# Fitting a nanobody to a patch of methionines and small polar residues

How do you grip a surface where greasy, flexible methionines lie beside serines, a glutamine and glycine backbone? Covering the greasy parts is favorable, but any polar group buried along the way loses its water and needs a new partner.

That is the problem posed by PTS sugar transporter subunit IIB from Amedibacillus dolichus. Our binder is a 119-residue nanobody, numbered sequentially along its chain. All structures and outcomes here come from a prediction model, with no experimental check.

Target: MINILLVCSAGMSTSMLMRKMQNEASARGVEAHIWAVGGVNAREAVDAADVVLLGPQIRFQKSSIEDMAKGKPVAVIDMESYGCMNGAKVLDFAIELYNNVAH

Starting nanobody: QVKLQESGGGLVQPGGSLRLSCASSVPLSRFYRVGWYRQAPGKQRELVAGILYNGITIYADSVKGRFTISRDDAKNTVFLQMNSLTTEDTAVYYCNAERVGRGREDEYWGQGTQVTVSS

The two are predicted to dock like this:
């Protein structure tokens, strides 16, 4: 089970991206828990995450979220993948980040 | 401050066409993505079509080939041409725009325009 947190400011874009990521994870047989919060709620949510992905619109909060995440991977989703709601590519990115952390 | 105003909805018979417009109070170049969502009674709001900052267009599978999104930057207006309409297309259609790089609320919605496809 990979816990993937999205931190974004745009509700519908985030909701659609989450659905596409979950559909892709299900199609591959990857166990993933994917959810989203706004930037103001990130502090409470980060503890449950294995990987934190940031929407481009909250890029300026990256350092703050990294401090909250205490060594968990935090990265910004590239603008094209986010805008196209490319769930497969964003899921690949999350899995790569997860796998690159020493366990 | 950003305002989006939809127009062009109405009643149309199956097989018919409608063209929706969304006028923006600011230049469209300020948006990361502009487009259209729709919501039928009792259903979730869903993406219909969008245009990204780099010109890439996105369509829901259910409308691909029948709907065309376009924009006129001089008029700050986004259009949705809807052809071959069916009763499944009946919904309130919302214009939506998203900005990035501000670190704050960057999503904007119009008030919606009703599209009804009925014989």
């Amino acid at each position: 089970m990979i816990n993937i947190l999205l931190v974004c400011s745009a509700g519908m874009s985030t909701s659609m991206l989450m659905r596409k990521m979950q559909n892709e994870a299900s199609a591959r047989g990857v166990e993933a828990h994917i959810w989203a919060v706004g930037g103001v709620n990130a502090r409470e949510a980060v503890d449950a995450a294995d990987v934190v992905l940031l929407g481009p619109q909250i890029r300026f909060q990256k350092s703050s979220i990294e401090d909250m995440a205490k060594g968990k991977p935090v990265a910004v989703i590239d603008m094209e993948s986010y805008g196209c709601m490319n769930g497969a590519k964003v899921l690949d990115f999350a899995i790569e980040l997860y796998n690159n952390v020493a366990h | 401050q950003v305002k989006l105003q939809e127009s062009g909805g109405g009643l149309v018979q199956p097989g018919g066409s409608l063209r929706l417009s969304c006028a923006s109070s600011v230049p469209l170049s300020r948006f990361y993505r502009v487009g259209w969502y729709r919501q039928a009674p009792g259903k979730q709001r869903e993406l219909v079509a969008g245009i990204l900052y780099n010109g890439i267009t996105i369509y829901a599978d259910s409308v691909k080939g029948r709907f065309t999104i376009s924009r006129d930057d001089a008029k700050n207006t986004v259009f949705l041409q809807m052809n071959s309409l069916t009763t499944e297309d009946t919904a309130v259609y919302y214009c939506n725009a998203e900005r990035v790089g501000r670190g704050r609320e960057d999503e904007y919605w119009g008030q919606g325009t009703q599209v009804t496809v009925s014989s």

Each trial makes its swaps in the best design so far and is compared with it.

## Trial 1: L52N and E107Q

The binder's L52, in CDR2, rests on target G83, while E107, in CDR3, grazes the target from A10 to S13. With both swapped, the modelled interface deteriorates sharply. No reliable pose emerges. Losing a greasy contact or a charge could be responsible, and the pair cannot be separated.

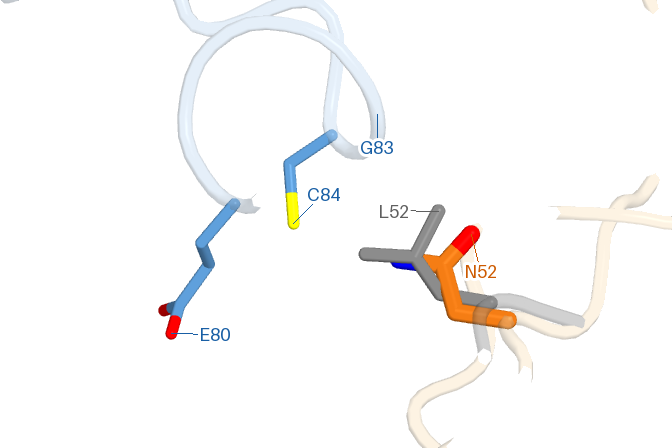
L52N near target E80, G83 and C84, overlaid on the earlier pose, with the old side chain gray, the new one orange and the target blue. Only one of the repeated predictions is pictured each time, with dashes for its possible hydrogen bonds; the text goes by what most predictions agree on, which may be fewer bonds.

## Trial 2: R102M

R102, in the binder's CDR3, only brushes target F60. Methionine here is expected to hurt. The model cannot place the variant with confidence, which so faint a contact does little to explain.

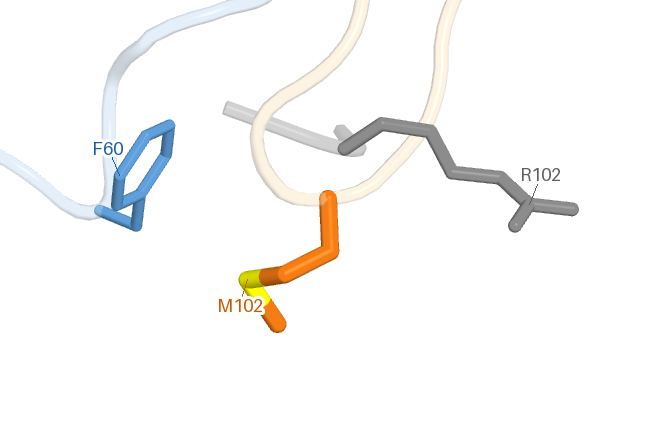
R102M beside target F60.

## Trial 3: R33A

In CDR1, the binder's R33 hydrogen bonds to target S13. The predicted effect of alanine is roughly neutral, and the swap is not kept. The nanobody adopts a different pose, with A33 against target M12, so a new arrangement may be compensating for the lost bond.

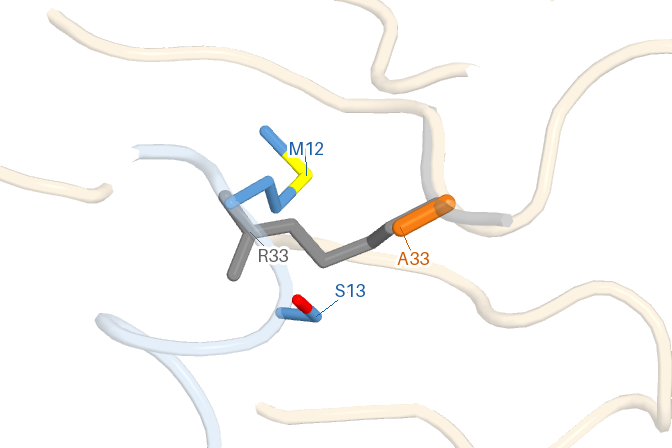
R33A near target M12 and S13, with the old binder overlaid on the new pose.

## Trial 4: Y32P and R102K

The binder's Y32, in CDR1, lies against target M79, Y82 and G83 and hydrogen bonds to the backbone of M79 and G83. R102 skims target F60. This variant is far less likely to bind, by the model, and has no dependable pose. Proline removes a broad ring and constrains the loop, a plausible cause, though lysine may contribute.

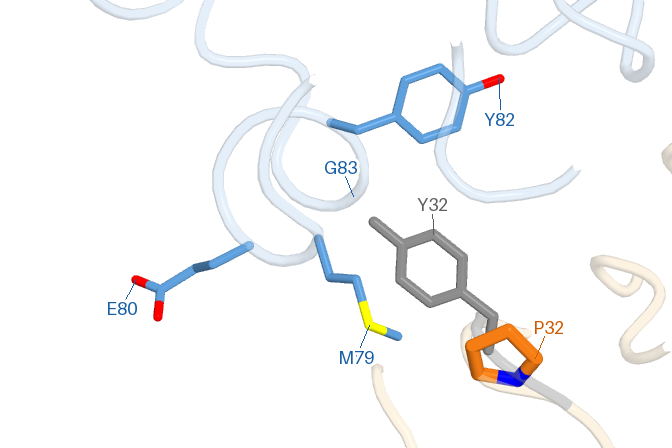
Y32P near target M79, E80, Y82 and G83, overlaid on the earlier pose.

## Trial 5: I58F

The binder's I58, in CDR2, touches target C84. Phenylalanine leaves the prediction about level, so isoleucine stays. The ring reaches target G83 as well as C84, suggesting room for a larger hydrophobic group but little reward.

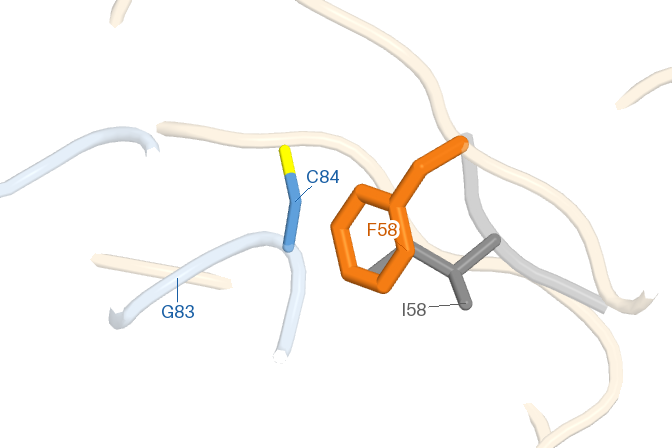
I58F beside target G83 and C84.

## Trial 6: E98Y

E98, in the binder's CDR3, sits against target A10 and hydrogen bonds to S13 and Q57. The tyrosine variant is expected to be a weaker binder. Its placement is uncertain, but a bulky ring probably cannot reproduce the carboxylate's bonds.

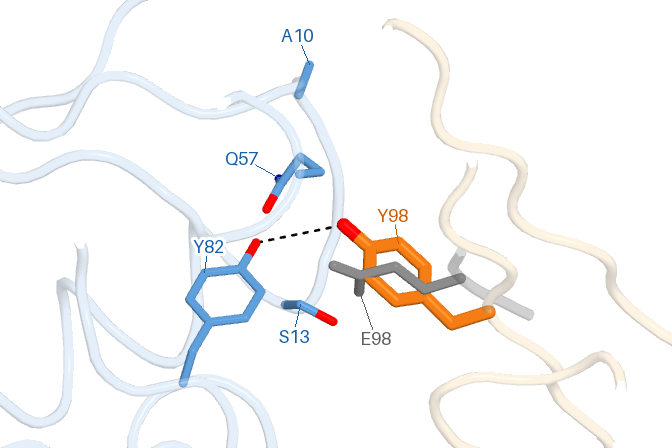
E98Y among target A10, S13, Q57 and Y82.

## Trial 7: E107D

The binder's E107 lightly touches target A10, G11, M12 and S13. Shortening it to aspartate has a negative predicted effect, and no clear pose results. Since the charge is unchanged, reach or geometry may matter.

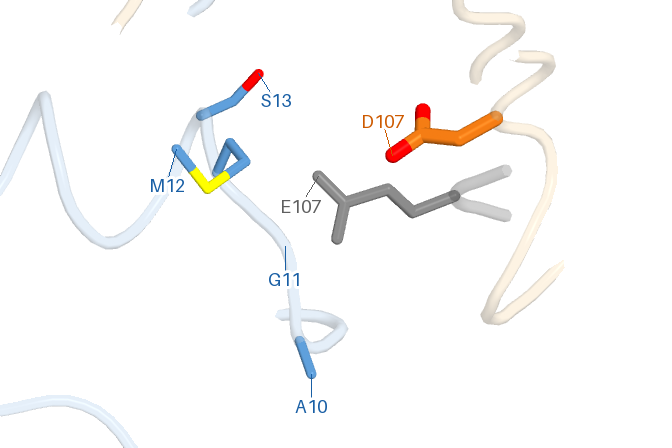
E107D alongside target A10, G11, M12 and S13.

## Trial 8: Y53A

Y53, in the binder's CDR2, leans on target M79. With alanine, the modelled interface deteriorates and the pose becomes unreliable. Aromatic rings pair well with methionine, and a methyl group likely leaves M79 poorly covered.

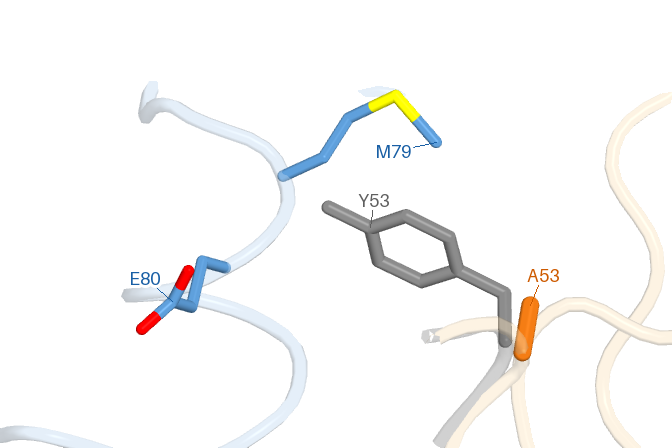
Y53A near target M79 and E80, overlaid on the earlier pose.

## Trial 9: I56D

The binder's I56, also in CDR2, nestles against target E80. Aspartate makes it less likely to bind, by the model. No trustworthy pose is found. The swap removes hydrophobic bulk and puts an acid near another acid, and either could be costly.

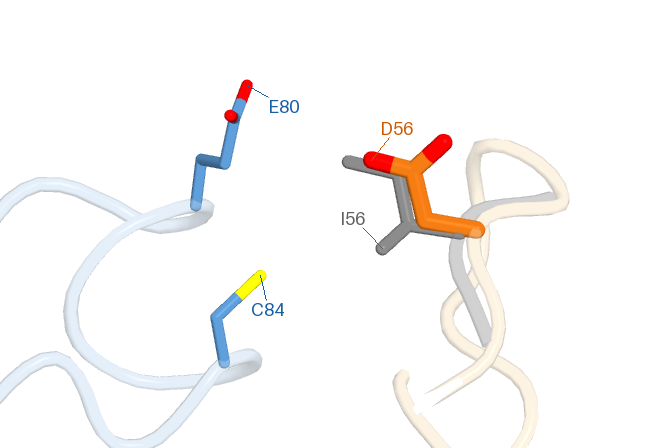
I56D near target E80 and C84, overlaid on the earlier pose.

## Trial 10: E98H

Histidine now replaces the binder's E98, the partner of target A10, S13 and Q57. It is expected to hurt, and the model settles on no convincing pose. Histidine and tyrosine can both hydrogen bond, so this spot may want glutamate's particular shape or charge.

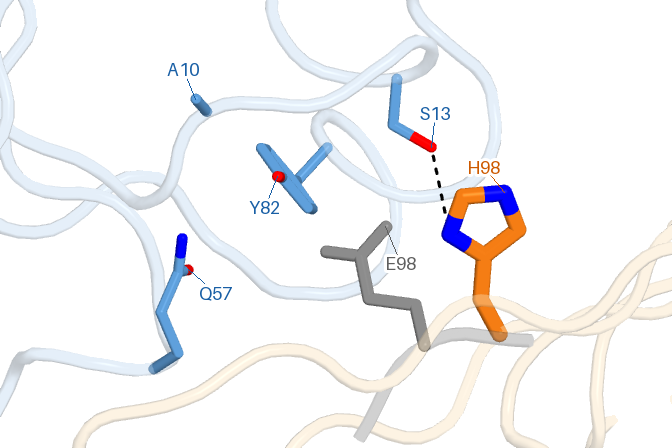
E98H among target A10, S13, Q57 and Y82.

## Trial 11: V100L and E105H

Both swaps are in the binder's CDR3, where V100 contacts target Q57 and E105 has no consistent partner. The variant is expected to be a stronger binder and becomes the best design so far.

H105 settles against target S9, L100 only grazes P56 and Q57, and the binder's L52 picks up target E80. The new foothold on S9 may help, but neither swap can be credited alone.

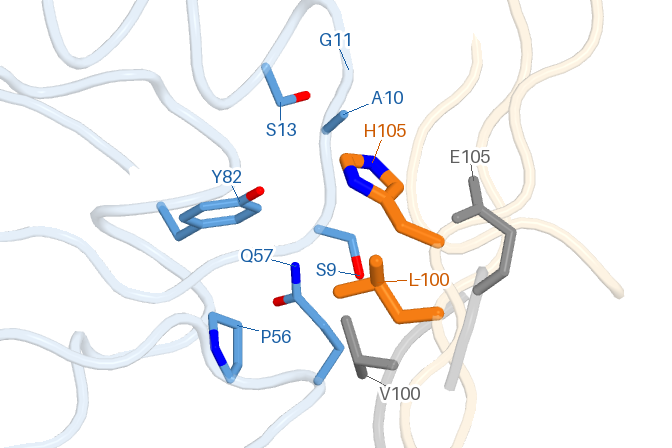
V100L and E105H with target S9, A10, G11, S13, P56, Q57 and Y82.

## Trial 12: R33A and G103A

In the current design, the binder's R33 hydrogen bonds to target S13 and the backbone of G83. Its G103, in CDR3, makes a backbone-to-backbone bond with target Q57. The predicted effect of the two alanines is negative.

The pose shifts: A33 meets target M12, and A103 just brushes S9. The binder's Y32 trades M79 for other target contacts, and framework L47 leaves target M85. The lost bonds may have held the nanobody in register. R33A alone was neutral in the starting design, so blame remains uncertain.

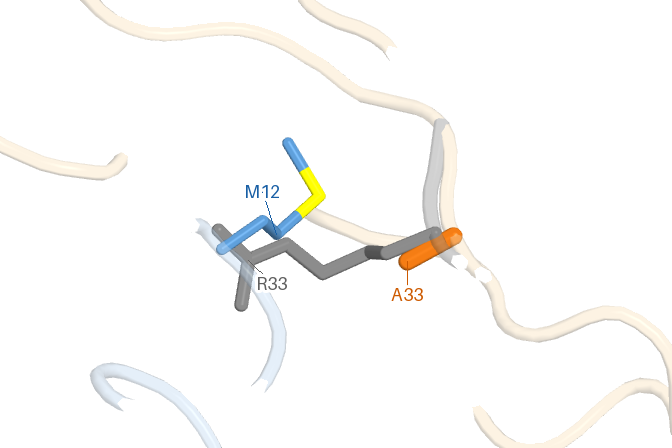
R33A beside target M12, with the old binder overlaid on the new pose.

## Trial 13: Y32F

This swap removes just the hydroxyl from the binder's Y32, which covers target M79, Y82 and G83 and bonds to the backbone there. The modelled interface improves, and F32 is carried forward.

The ring keeps its packing without the hydrogen bonds. Elsewhere, the binder's L100 gains target Y82, and its R45 forms a backbone hydrogen bond to target R19. The ring seems to be what counts, and the hydroxyl may not have repaid the cost of shedding water.

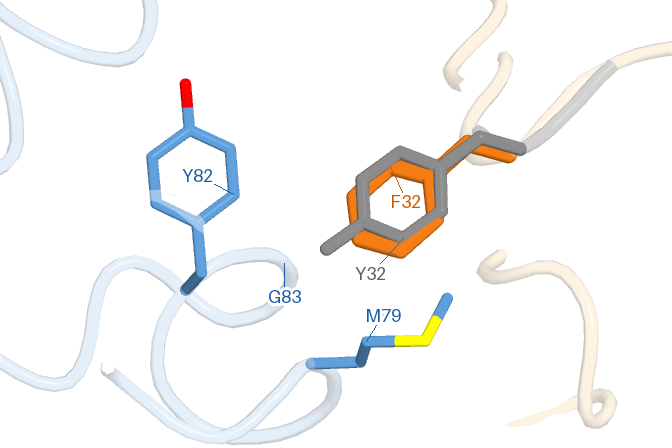
Y32F against target M79, Y82 and G83.

## Trial 14: H105T

By now the binder's H105 touches target S9 and Q57 and hydrogen bonds to the latter. Threonine is expected to help, giving a new best design so far.

T105 bonds to target S9 through both backbone and side chain, and also to Q57. The binder's L100 closes on target P56, while the bond from its R45 to R19 disappears. A short hydroxyl side chain probably fits these polar partners more closely than a ring.

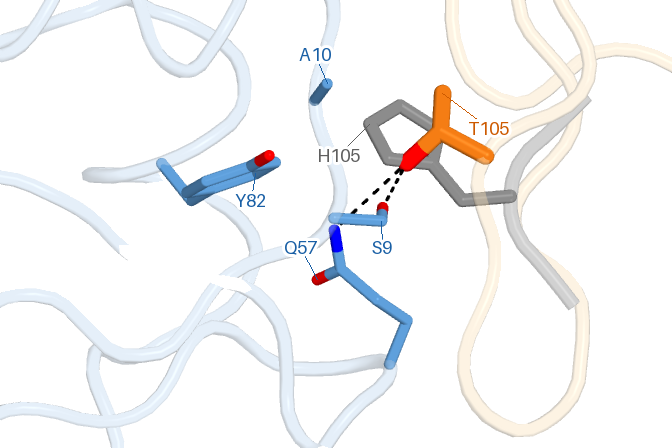
H105T among target S9, A10, Q57 and Y82.

## Trial 15: R33T

The binder's R33 still links target S13 and the G83 backbone. With threonine, the design is expected to be a much weaker binder.

T33 touches target M12 and S13 without those bonds, and the pose moves. The binder's F32, L47 and L52 lose target M79, M85 and G83 respectively, although F32 and L47 find other partners. Every shortening of R33 has changed the pose, suggesting that its reach sets the orientation, even if the starting design tolerated the change.

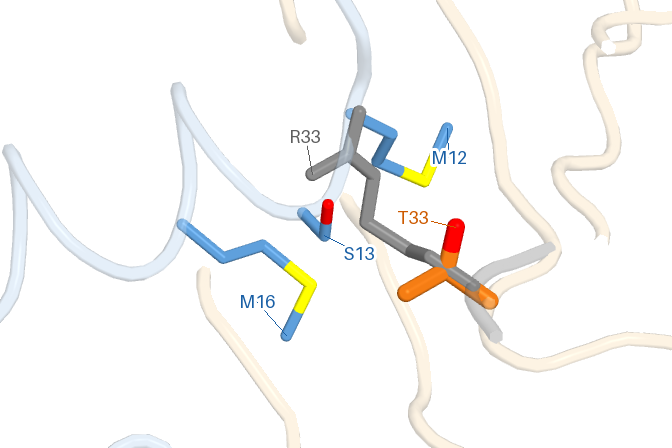
R33T near target M12, S13 and M16, with the old binder overlaid on the new pose.

## Trial 16: I56P

The binder's I56 still rests on target E80. Proline has a negative predicted effect. It makes only glancing contact with target E80 and C84. Like aspartate, it lacks isoleucine's hydrophobic reach, which may explain both results.

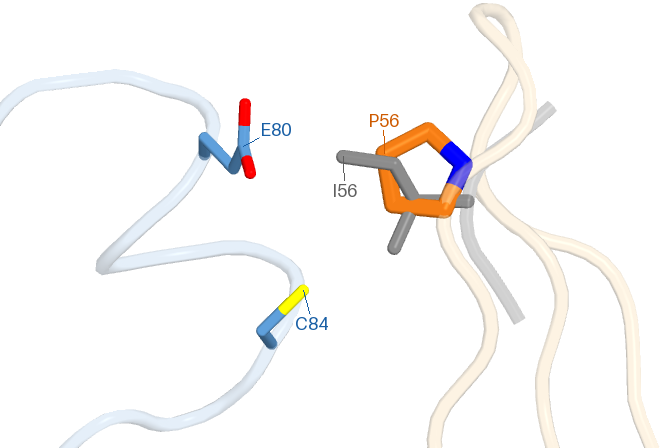
I56P near target E80 and C84.

## Trial 17: T105E

This swap restores the starting glutamate in place of the binder's T105, which bonds to target S9 and Q57. The modelled interface deteriorates, so threonine stays.

E105 still touches both residues but bonds to target Y82 instead, as does the binder's E98. Those links apparently do not make up for threonine's close-range bonds.

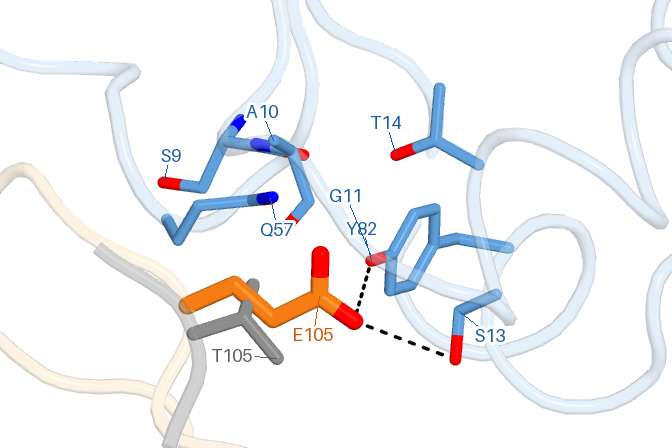
T105E with target S9, A10, G11, S13, T14, Q57 and Y82.

## What this target wants

The best design overall comes from trial 14 and carries Y32F, V100L and E105T. It is predicted to be a much stronger binder than the start, though the model is only moderately confident in its interface.

Final nanobody: QVKLQESGGGLVQPGGSLRLSCASSVPLSRFFRVGWYRQAPGKQRELVAGILYNGITIYADSVKGRFTISRDDAKNTVFLQMNSLTTEDTAVYYCNAERLGRGRTDEYWGQGTQVTVSS

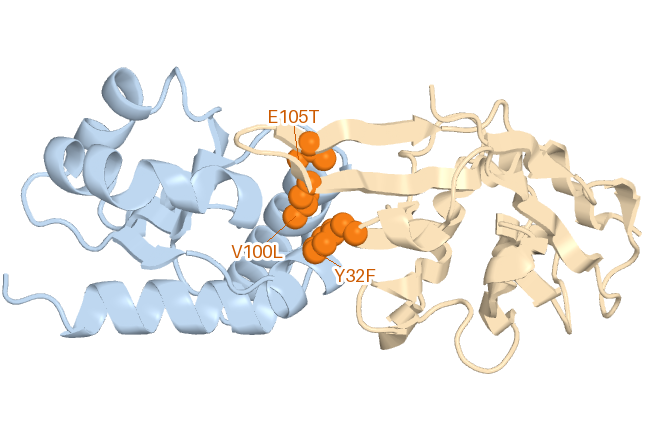
The final complex, with the target pale blue, the binder pale orange and the changed side chains as orange spheres.

Along target M79 to C84, the predictions favor hydrophobic cover from the binder: phenylalanine at 32, an aromatic ring at 53, isoleucine at 56, and isoleucine or phenylalanine at 58. L52 on target G83 and L100 on P56 add packing, though neither was tested alone. Framework Y37 and W109 cover target M12, and L47 covers M85, all without having been varied.

Around target S9, S13 and Q57, the predictions favor polar groups of the right length. The binder's R33 and E98 bond to S13, T105 to S9 and Q57, and the G103 backbone to Q57. E107 reaches the target's M12 backbone, and R102 is worth keeping beside target F60.

The model argues against rings at binder position 98, aspartate or proline at 56, glutamate at 105, and shortening Y53, E107 or, in the refined design, R33. An available hydrogen bond is not always worth making here: the predictions prefer a plain ring by target M79 and a small hydroxyl by S9.